Fitting a nanobody to a helical surface of a bacterial nucleotidyltransferase

This site on a bacterial nucleotidyltransferase poses a mixed chemical problem. Its helices and strands present nonpolar side chains close to loop backbone and to charges of both signs, so a binder must cover greasy surface without stranding polar groups away from water.

The target sequence is: MNAFDPLQILQVLDKHKVRFVVIGGIAGRLWGSTTVTNDLDICYARDRQNLEALATALRELKVKLRGADRDLQFIADARTLKMGDCFTFTTIAGNLECLGTPVGSGGYEALARTATRMDVGGVTILVASIEDLIQMKRAAGRPKDLIEVEVLAAVREELEGR

The starting nanobody is: QVQLVESGGGVVQPGRSLRLSCAASGFSISDLDMGWYRQAPGKQRELVAYILVVLNLARYADSVKGRFTISRDNSKNTMYLQMNSLKPEDTAVYYCARFFPVLRGAEYWGQGTQVTVSS

Modelled complex:
Amino acid sequence: MNAFDPLQILQVLDKHKVRFVVIGGIAGRLWGSTTVTNDLDICYARDRQNLEALATALRELKVKLRGADRDLQFIADARTLKMGDCFTFTTIAGNLECLGTPVGSGGYEALARTATRMDVGGVTILVASIEDLIQMKRAAGRPKDLIEVEVLAAVREELEGR
Amino acid sequence: QVQLVESGGGVVQPGRSLRLSCAASGFSISDLDMGWYRQAPGKQRELVAYILVVLNLARYADSVKGRFTISRDNSKNTMYLQMNSLKPEDTAVYYCARFFPVLRGAEYWGQGTQVTVSS
Repeated sequence: MNAFDPLQILQVLDKHKVRFVVIGGIAGRLWGSTTVTNDLDICYARDRQNLEALATALRELKVKLRGADRDLQFIADARTLKMGDCFTFTTIAGNLECLGTPVGSGGYEALARTATRMDVGGVTILVASIEDLIQMKRAAGRPKDLIEVEVLAAVREELEGR
Repeated sequence: QVQLVESGGGVVQPGRSLRLSCAASGFSISDLDMGWYRQAPGKQRELVAYILVVLNLARYADSVKGRFTISRDNSKNTMYLQMNSLKPEDTAVYYCARFFPVLRGAEYWGQGTQVTVSS
């Protein structure tokens, strides 16, 4: 298992001009959640140009499907990304999950419309709104997701009191 | 209960160095993003430096970039600000605070530590 360096993953995505919104636990942490997270989750745009850019970034990151048969070889190309919707990878910089249409979201365009732009280490990223993060966690509905809804709601309350 | 206590301020000549400490209690600094702020007389409090824990990334205001270094020691639950090449315009009360990266908000302000740079 490679050490988790989400900034490195973000830098490679930005280098290849991939359009994505940061979601999941990293997005929650950037808003102020204290919940431990060990992977980077993104929602990617599904147009052909972006899928080609994403495929190129994934090849540079040397991705492999996480938790699948170790003999299964993932071919990072636009066709494969178009045919699927949820890809869970290991990369040279740690775990990455790529989602075309995260449950509880309207996809990239909807998430990007309400996202906040943020500069991190020379890379500008879109971070999903706290409202969208809560909605996605509610839709996922696992016990850990419902706990995170409460954490994010508390963070939102603290920020509103500012 | 959360408490942040700054220390290490003082009066120094231009060009000299100081290291500020921010001792945290009531939470682990490994769990929260933290920042250093300063407030000069008659001015608004400004963000000087911060750490994004999940990205292991430090960022700095342009006015201090290259001169100041933020760091932390999780075993001592303490954050630091190393201030080199101090200038009179660095004169201010320095505060540490919990930092909210996306909106650049802050909470849990300490009492502050005075830094005065003068000949």

Every structure and outcome here comes from computation, and nothing has been measured in the laboratory. Residues are numbered sequentially along each chain, without an antibody numbering scheme. Each design makes swaps in the nanobody's binding loops, CDR1 to CDR3, and is compared with the template, the best design so far.

The first design is L32->T + R104->W. In the starting nanobody, L32 rests against target T34, while R104 has no lasting partner. Predicted affinity falls sharply, and the complex cannot be modelled reliably, so contacts cannot tell us which swap is responsible.

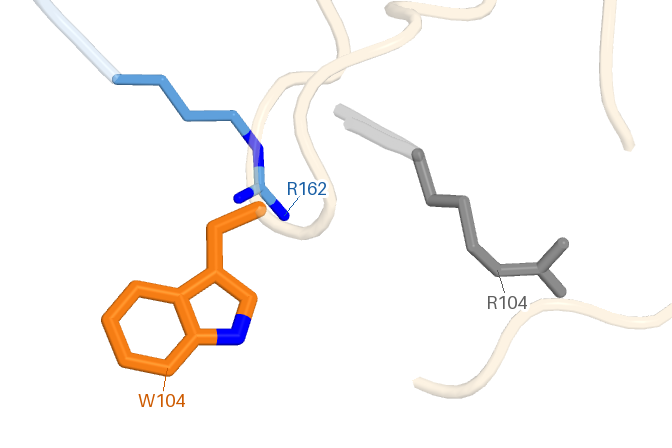
R104->W is shown near target R162 with the variant laid onto the template's pose, the old side chain in gray, the new one in orange and the target in blue. In every panel, a dashed line is a polar contact in that particular model; the text goes by what most predictions agree on, which may be fewer bonds.

Next comes D31->N + F100->H. Binder D31 grazes target R29 and T34, and binder F100 lies against target L159. Again there is a steep fall in predicted affinity, with no dependable pose. Histidine may be too polar to replace phenylalanine beside a leucine, though this pair cannot establish that.

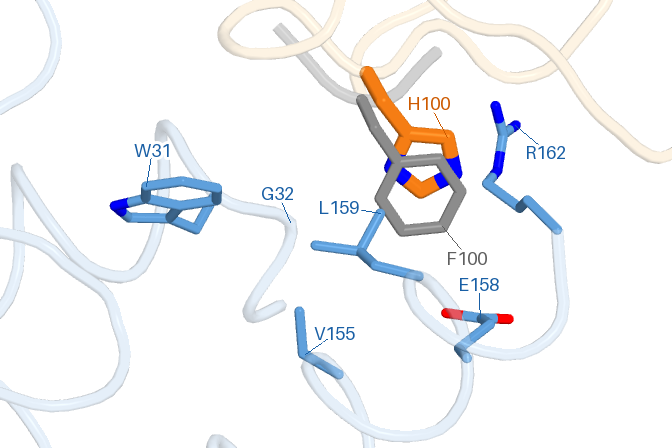
F100->H is shown among target W31, G32, V155, E158, L159 and R162.

In D31->N + L52->I, the same CDR1 swap joins one in CDR2, where L52 lightly touches target L30, M118 and V120. Predicted affinity rises greatly, and both swaps enter the template. Binder N31 settles against target R29 and T34 and makes a backbone hydrogen bond to R29, although binder L32 loses its contact with T34. Binder I52 still only skims the surface. The neutral amide may fit this spot better, but neither swap is tested alone. The preceding loss now looks more attributable to histidine.

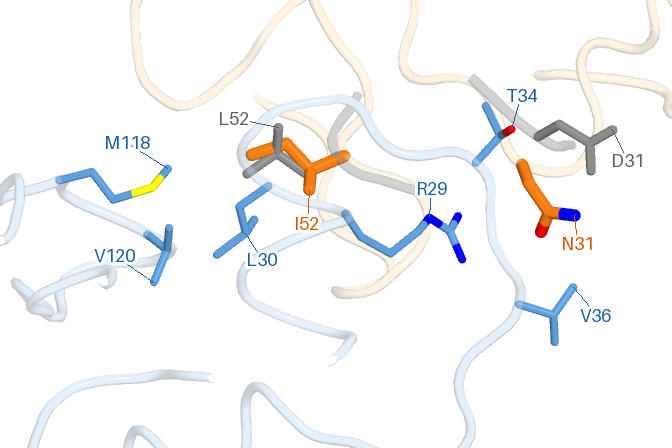
D31->N and L52->I are shown with target R29, L30, T34, V36, M118 and V120.

The design V54->S + V102->F changes two valines. Binder V54 sits against target I26 and R29. Binder V102 contacts target L30, W31 and T116 and shares a backbone hydrogen bond with L30. Predicted affinity falls far below the template's, and no trustworthy pose emerges. Serine may offer too little nonpolar surface, or phenylalanine may crowd a space suited to valine.

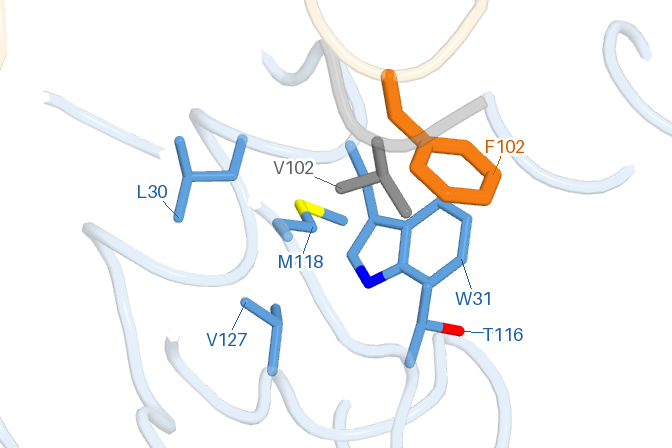
V102->F is shown with target L30, W31, T116, M118 and V127.

With L55->T + L57->F, the changes lie in CDR2, where L55 covers target P6, L30 and V120, and L57 meets target V120 and G121. The result is a large fall in predicted affinity. The binder's placement is uncertain, but a small, polar threonine plausibly covers this greasy patch poorly. The added ring could also contribute.

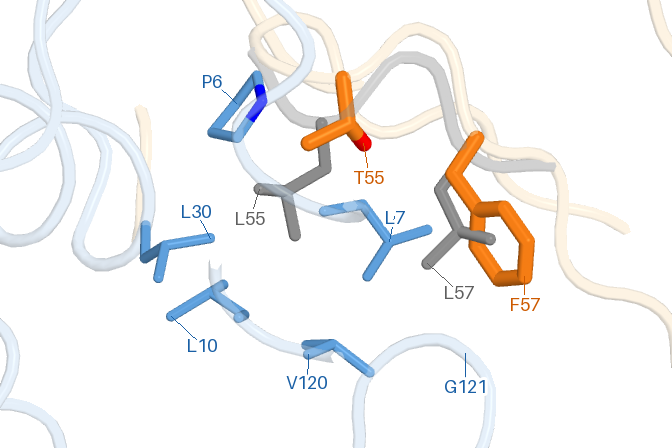
L55->T and L57->F are laid onto the template's pose beside target P6, L7, L10, L30, V120 and G121.

In CDR3, G105->V + E107->S replaces a glycine that brushes target R162 and a glutamate close to target E158. Predicted affinity rises, and this design becomes the template. Binder V105 leans on R162, S107 hydrogen-bonds to E158, and binder F100 gains contact with E158 too. The likely benefit is relief of repulsion between two negative charges, added packing, or both.

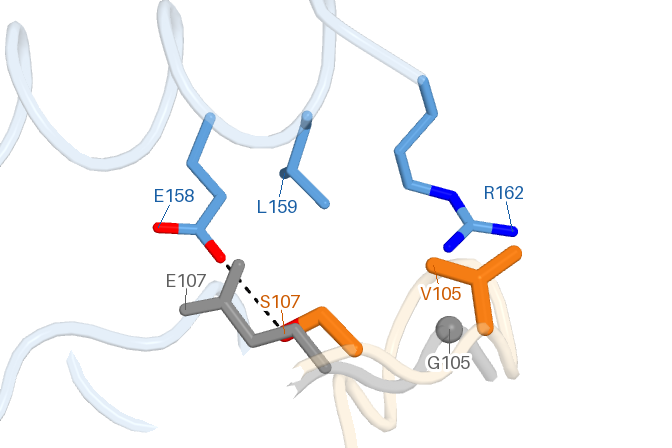
G105->V and E107->S are shown with target E158, L159 and R162.

The pair N31->Q + V105->Y enlarges the asparagine beside target R29 and T34 and the valine on target R162. Predicted affinity holds about level, so the template stays. Binder Q31 adds a hydrogen bond to R29 and reaches target V36, while Y105 hydrogen-bonds to target E158 and spreads across it, L159 and R162. The extra contacts bring no evident gain, perhaps because ordering and dehydrating larger polar side chains has a cost.

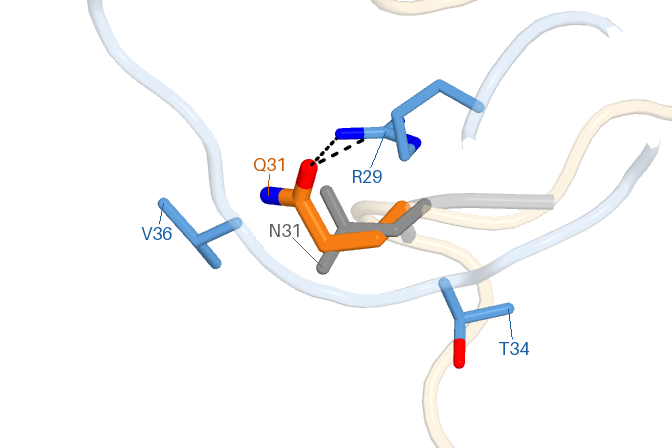
N31->Q is shown with target R29, T34 and V36.

Now consider L55->F + L57->M, replacing the leucines that together cover target P6, L30, V120 and G121. There is little change in predicted affinity, and neither swap is kept. Binder F55 retains the leucine's partners and adds target L7 and L10, M57 holds only V120, and binder Y108 gains contact with target E158. The patch seems to accept a larger hydrophobic group at binder position 55.

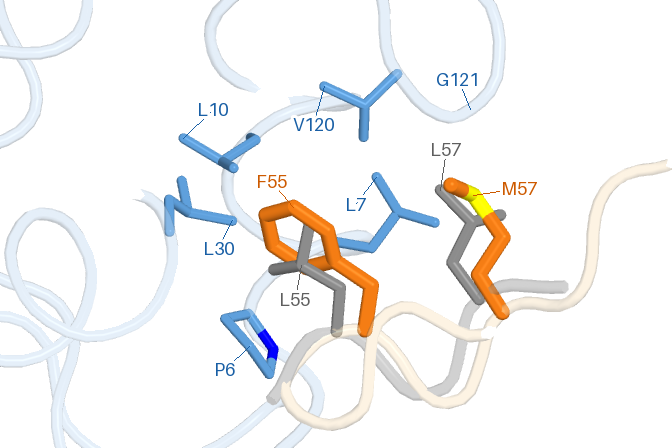
L55->F and L57->M are shown with target P6, L7, L10, L30, V120 and G121.

In N31->Y + A106->W, both outgoing residues make backbone hydrogen bonds, N31 to target R29 and A106 to target R162. Predicted affinity falls. Binder W106 keeps its bond, whereas Y31 lies against target R29, T34 and V36 without one. That lost bond may outweigh the wider contact, although the bulky tryptophan could carry its own penalty.

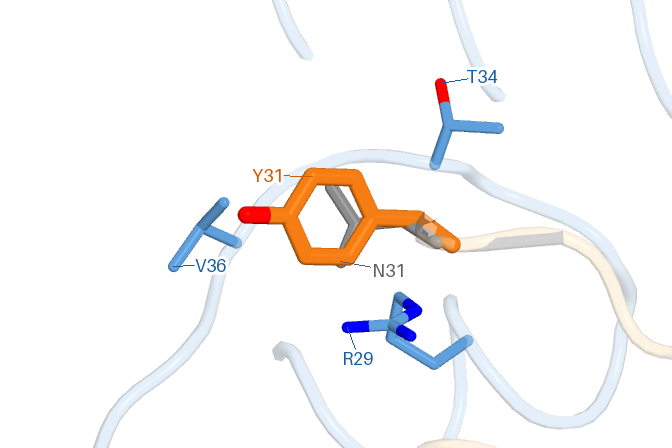
N31->Y is shown with target R29, T34 and V36.

The design L57->I + Y108->R alters the leucine on target V120 and G121 and a tyrosine that only just reaches target E158. Predicted affinity rises, and the template takes both swaps. Binder R108 forms a salt bridge with E158, and binder R98 and S107 close in on the same glutamate. Binder I57 makes only glancing contacts. Elsewhere, binder N31 gains a hydrogen bond to the backbone of target T34, and A106 loses its bond to target R162. Charge pairing is the likeliest explanation, though it is not isolated.

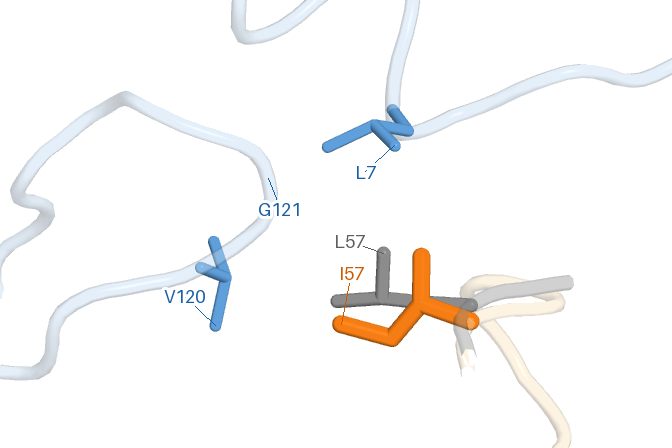
L57->I is shown with target L7, V120 and G121.

Next is F100->D + S107->T. Binder F100 lies across target E158 and L159, and S107 hydrogen-bonds to E158. Predicted affinity falls steeply. Binder D100 retains only L159, T107 loses the hydrogen bond, and binder P101 comes away from target L30. A carboxylate near E158 probably restores repulsion while removing the ring's broad surface, and threonine may add to the loss.

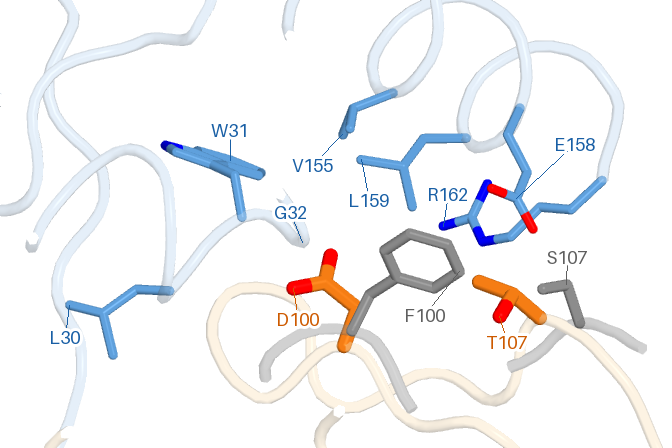
F100->D and S107->T are shown with target L30, W31, G32, V155, E158, L159 and R162.

For V54->T + R59->S, the old valine rests on target I26 and R29, while the arginine by now only skims target V120, G121 and G122. Predicted affinity is essentially unchanged, and the template stands. Binder T54 keeps both partners, and S59 has no persistent contact. Threonine's valine-like shape probably preserves the fit, and the arginine appears dispensable in this template.

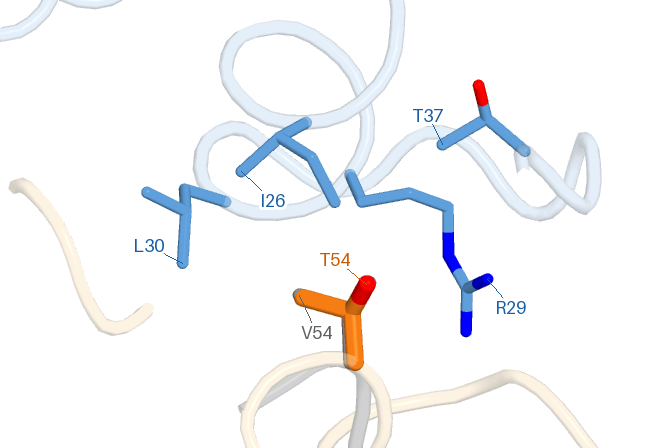
V54->T is shown with target I26, R29, L30 and T37.

The design L55->P + R59->L changes that same arginine along with the leucine on target P6, L30 and V120. A sharp fall in predicted affinity follows. Binder P55 trades all those partners for target L7, and L59 finds no steady partner. Since losing the arginine is tolerated in the previous design, proline is the likelier cause, through shorter reach or a constrained backbone.

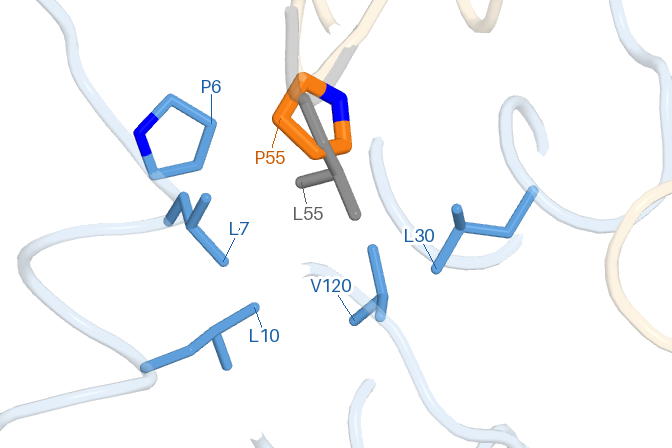
L55->P is shown with target P6, L7, L10, L30 and V120.

In I57->L + F100->H, the outgoing isoleucine brushes target L7, V120 and G121, and the phenylalanine covers target E158 and L159. Here predicted affinity falls. Binder L57 regains firm contact with V120 and G121, but H100 holds only L159. Because leucine serves at position 57 in earlier templates, suspicion rests mainly on histidine.

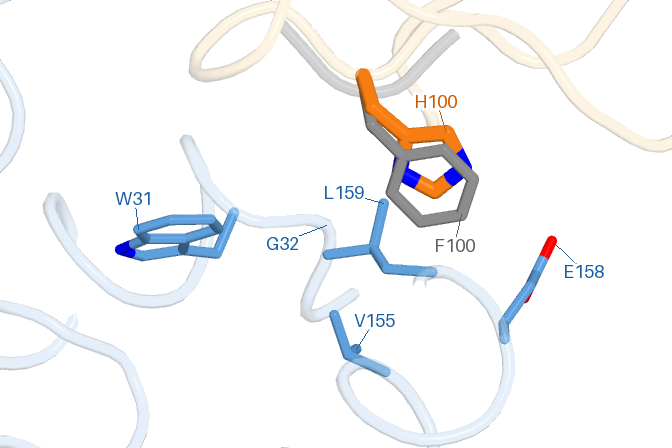
F100->H is shown with target W31, G32, V155, E158 and L159.

With P101->F + V105->W, aromatic rings replace a proline on target L30 and M118 and the valine on target R162. Predicted affinity falls below the template's. Binder F101 leaves L30 and lies on target M118 and V120. Binder W105 spreads over target E158, L159 and R162, while binder R98 and S107 lose their packing against E158. Proline may be needed to shape CDR3, or tryptophan may displace its neighbours.

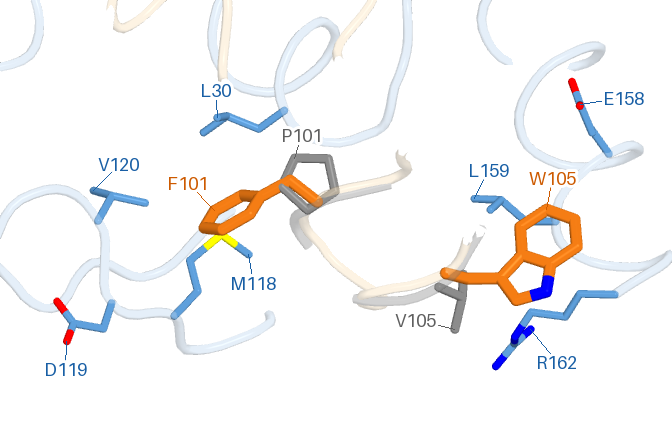
P101->F and V105->W are shown with target L30, M118, D119, V120, E158, L159 and R162.

The pair F100->H + R108->Y changes the ring on target E158 and L159 and the arginine paired with E158. Predicted affinity falls a long way. Binder H100 keeps L159 and hydrogen-bonds to E158 and the backbone of target W31, while Y108 touches E158 without a salt bridge. The fall exceeds that of I57->L + F100->H, which suggests that R108 matters more than I57.

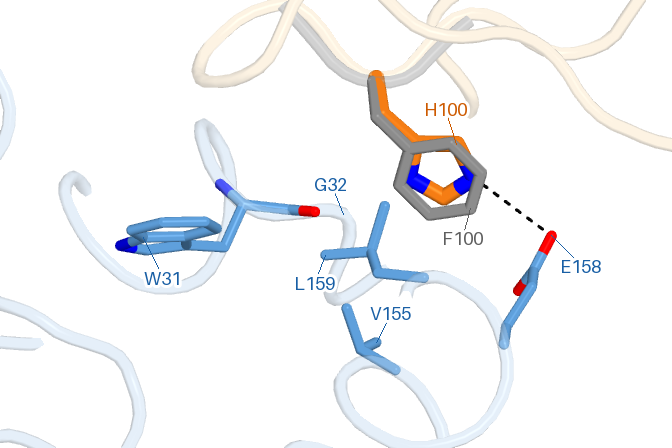
F100->H is shown beside target W31, G32, V155, E158 and L159.

In V54->Q + F100->M, the valine starts on target I26 and R29 and the phenylalanine on target E158 and L159. The outcome is a fall in predicted affinity. Both new residues keep those partners, and Q54 adds a hydrogen bond to the backbone of target T37, while binder N31 loses its bond to target T34. The contacts do not readily explain the result, though flexible side chains may cost more to hold still.

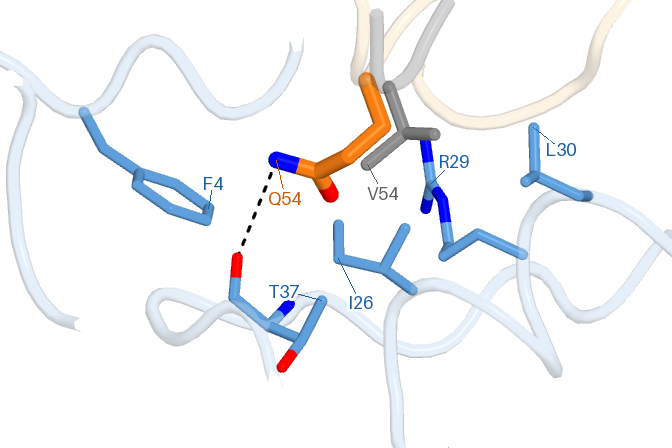
V54->Q is shown with target F4, I26, R29, L30 and T37.

The best design of the series carries D31->N + L52->I + L57->I + G105->V + E107->S + Y108->R. Its interface is confidently modelled, and its predicted affinity is far above that of the start.

Its sequence is: QVQLVESGGGVVQPGRSLRLSCAASGFSISNLDMGWYRQAPGKQRELVAYIIVVLNIARYADSVKGRFTISRDNSKNTMYLQMNSLKPEDTAVYYCARFFPVLRVASRWGQGTQVTVSS

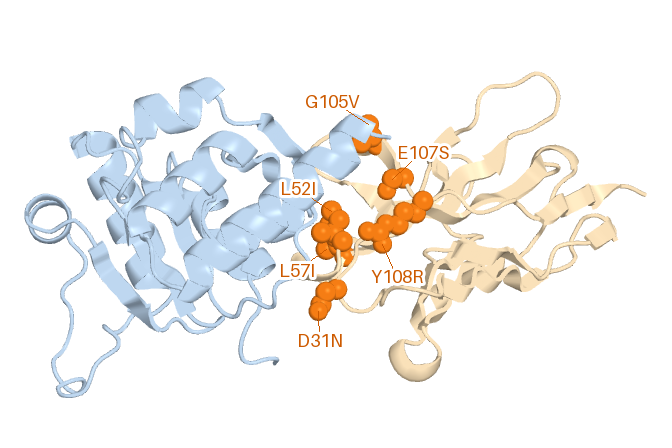
The whole final complex is shown with the target in pale blue, the binder in pale orange and the side chains that differ from the start as orange spheres.

Against this target, the predictions favor a hydrophobic core with well-matched polar residues around it. Binder position 55 suits leucine or phenylalanine over target P6, L30 and V120, and position 54 suits a compact, branched valine or threonine against target I26 and R29. Binder F100 covers target E158 and L159, while binder P101, V102 and L103 cover the surface around target L30 and W31. Around that core, the predictions favor a neutral amide at binder position 31 beside target R29 and T34, valine at 105 against target R162, and serine at 107 and arginine at 108 joining binder R98 around target E158.

The predictions disfavor negative charge near target E158, any tested replacement of binder F100, threonine or proline at binder position 55, and aromatic rings at 101 or 102, although each lesson is inferred from paired swaps. Larger side chains that simply touch more of the target do not reliably raise predicted affinity.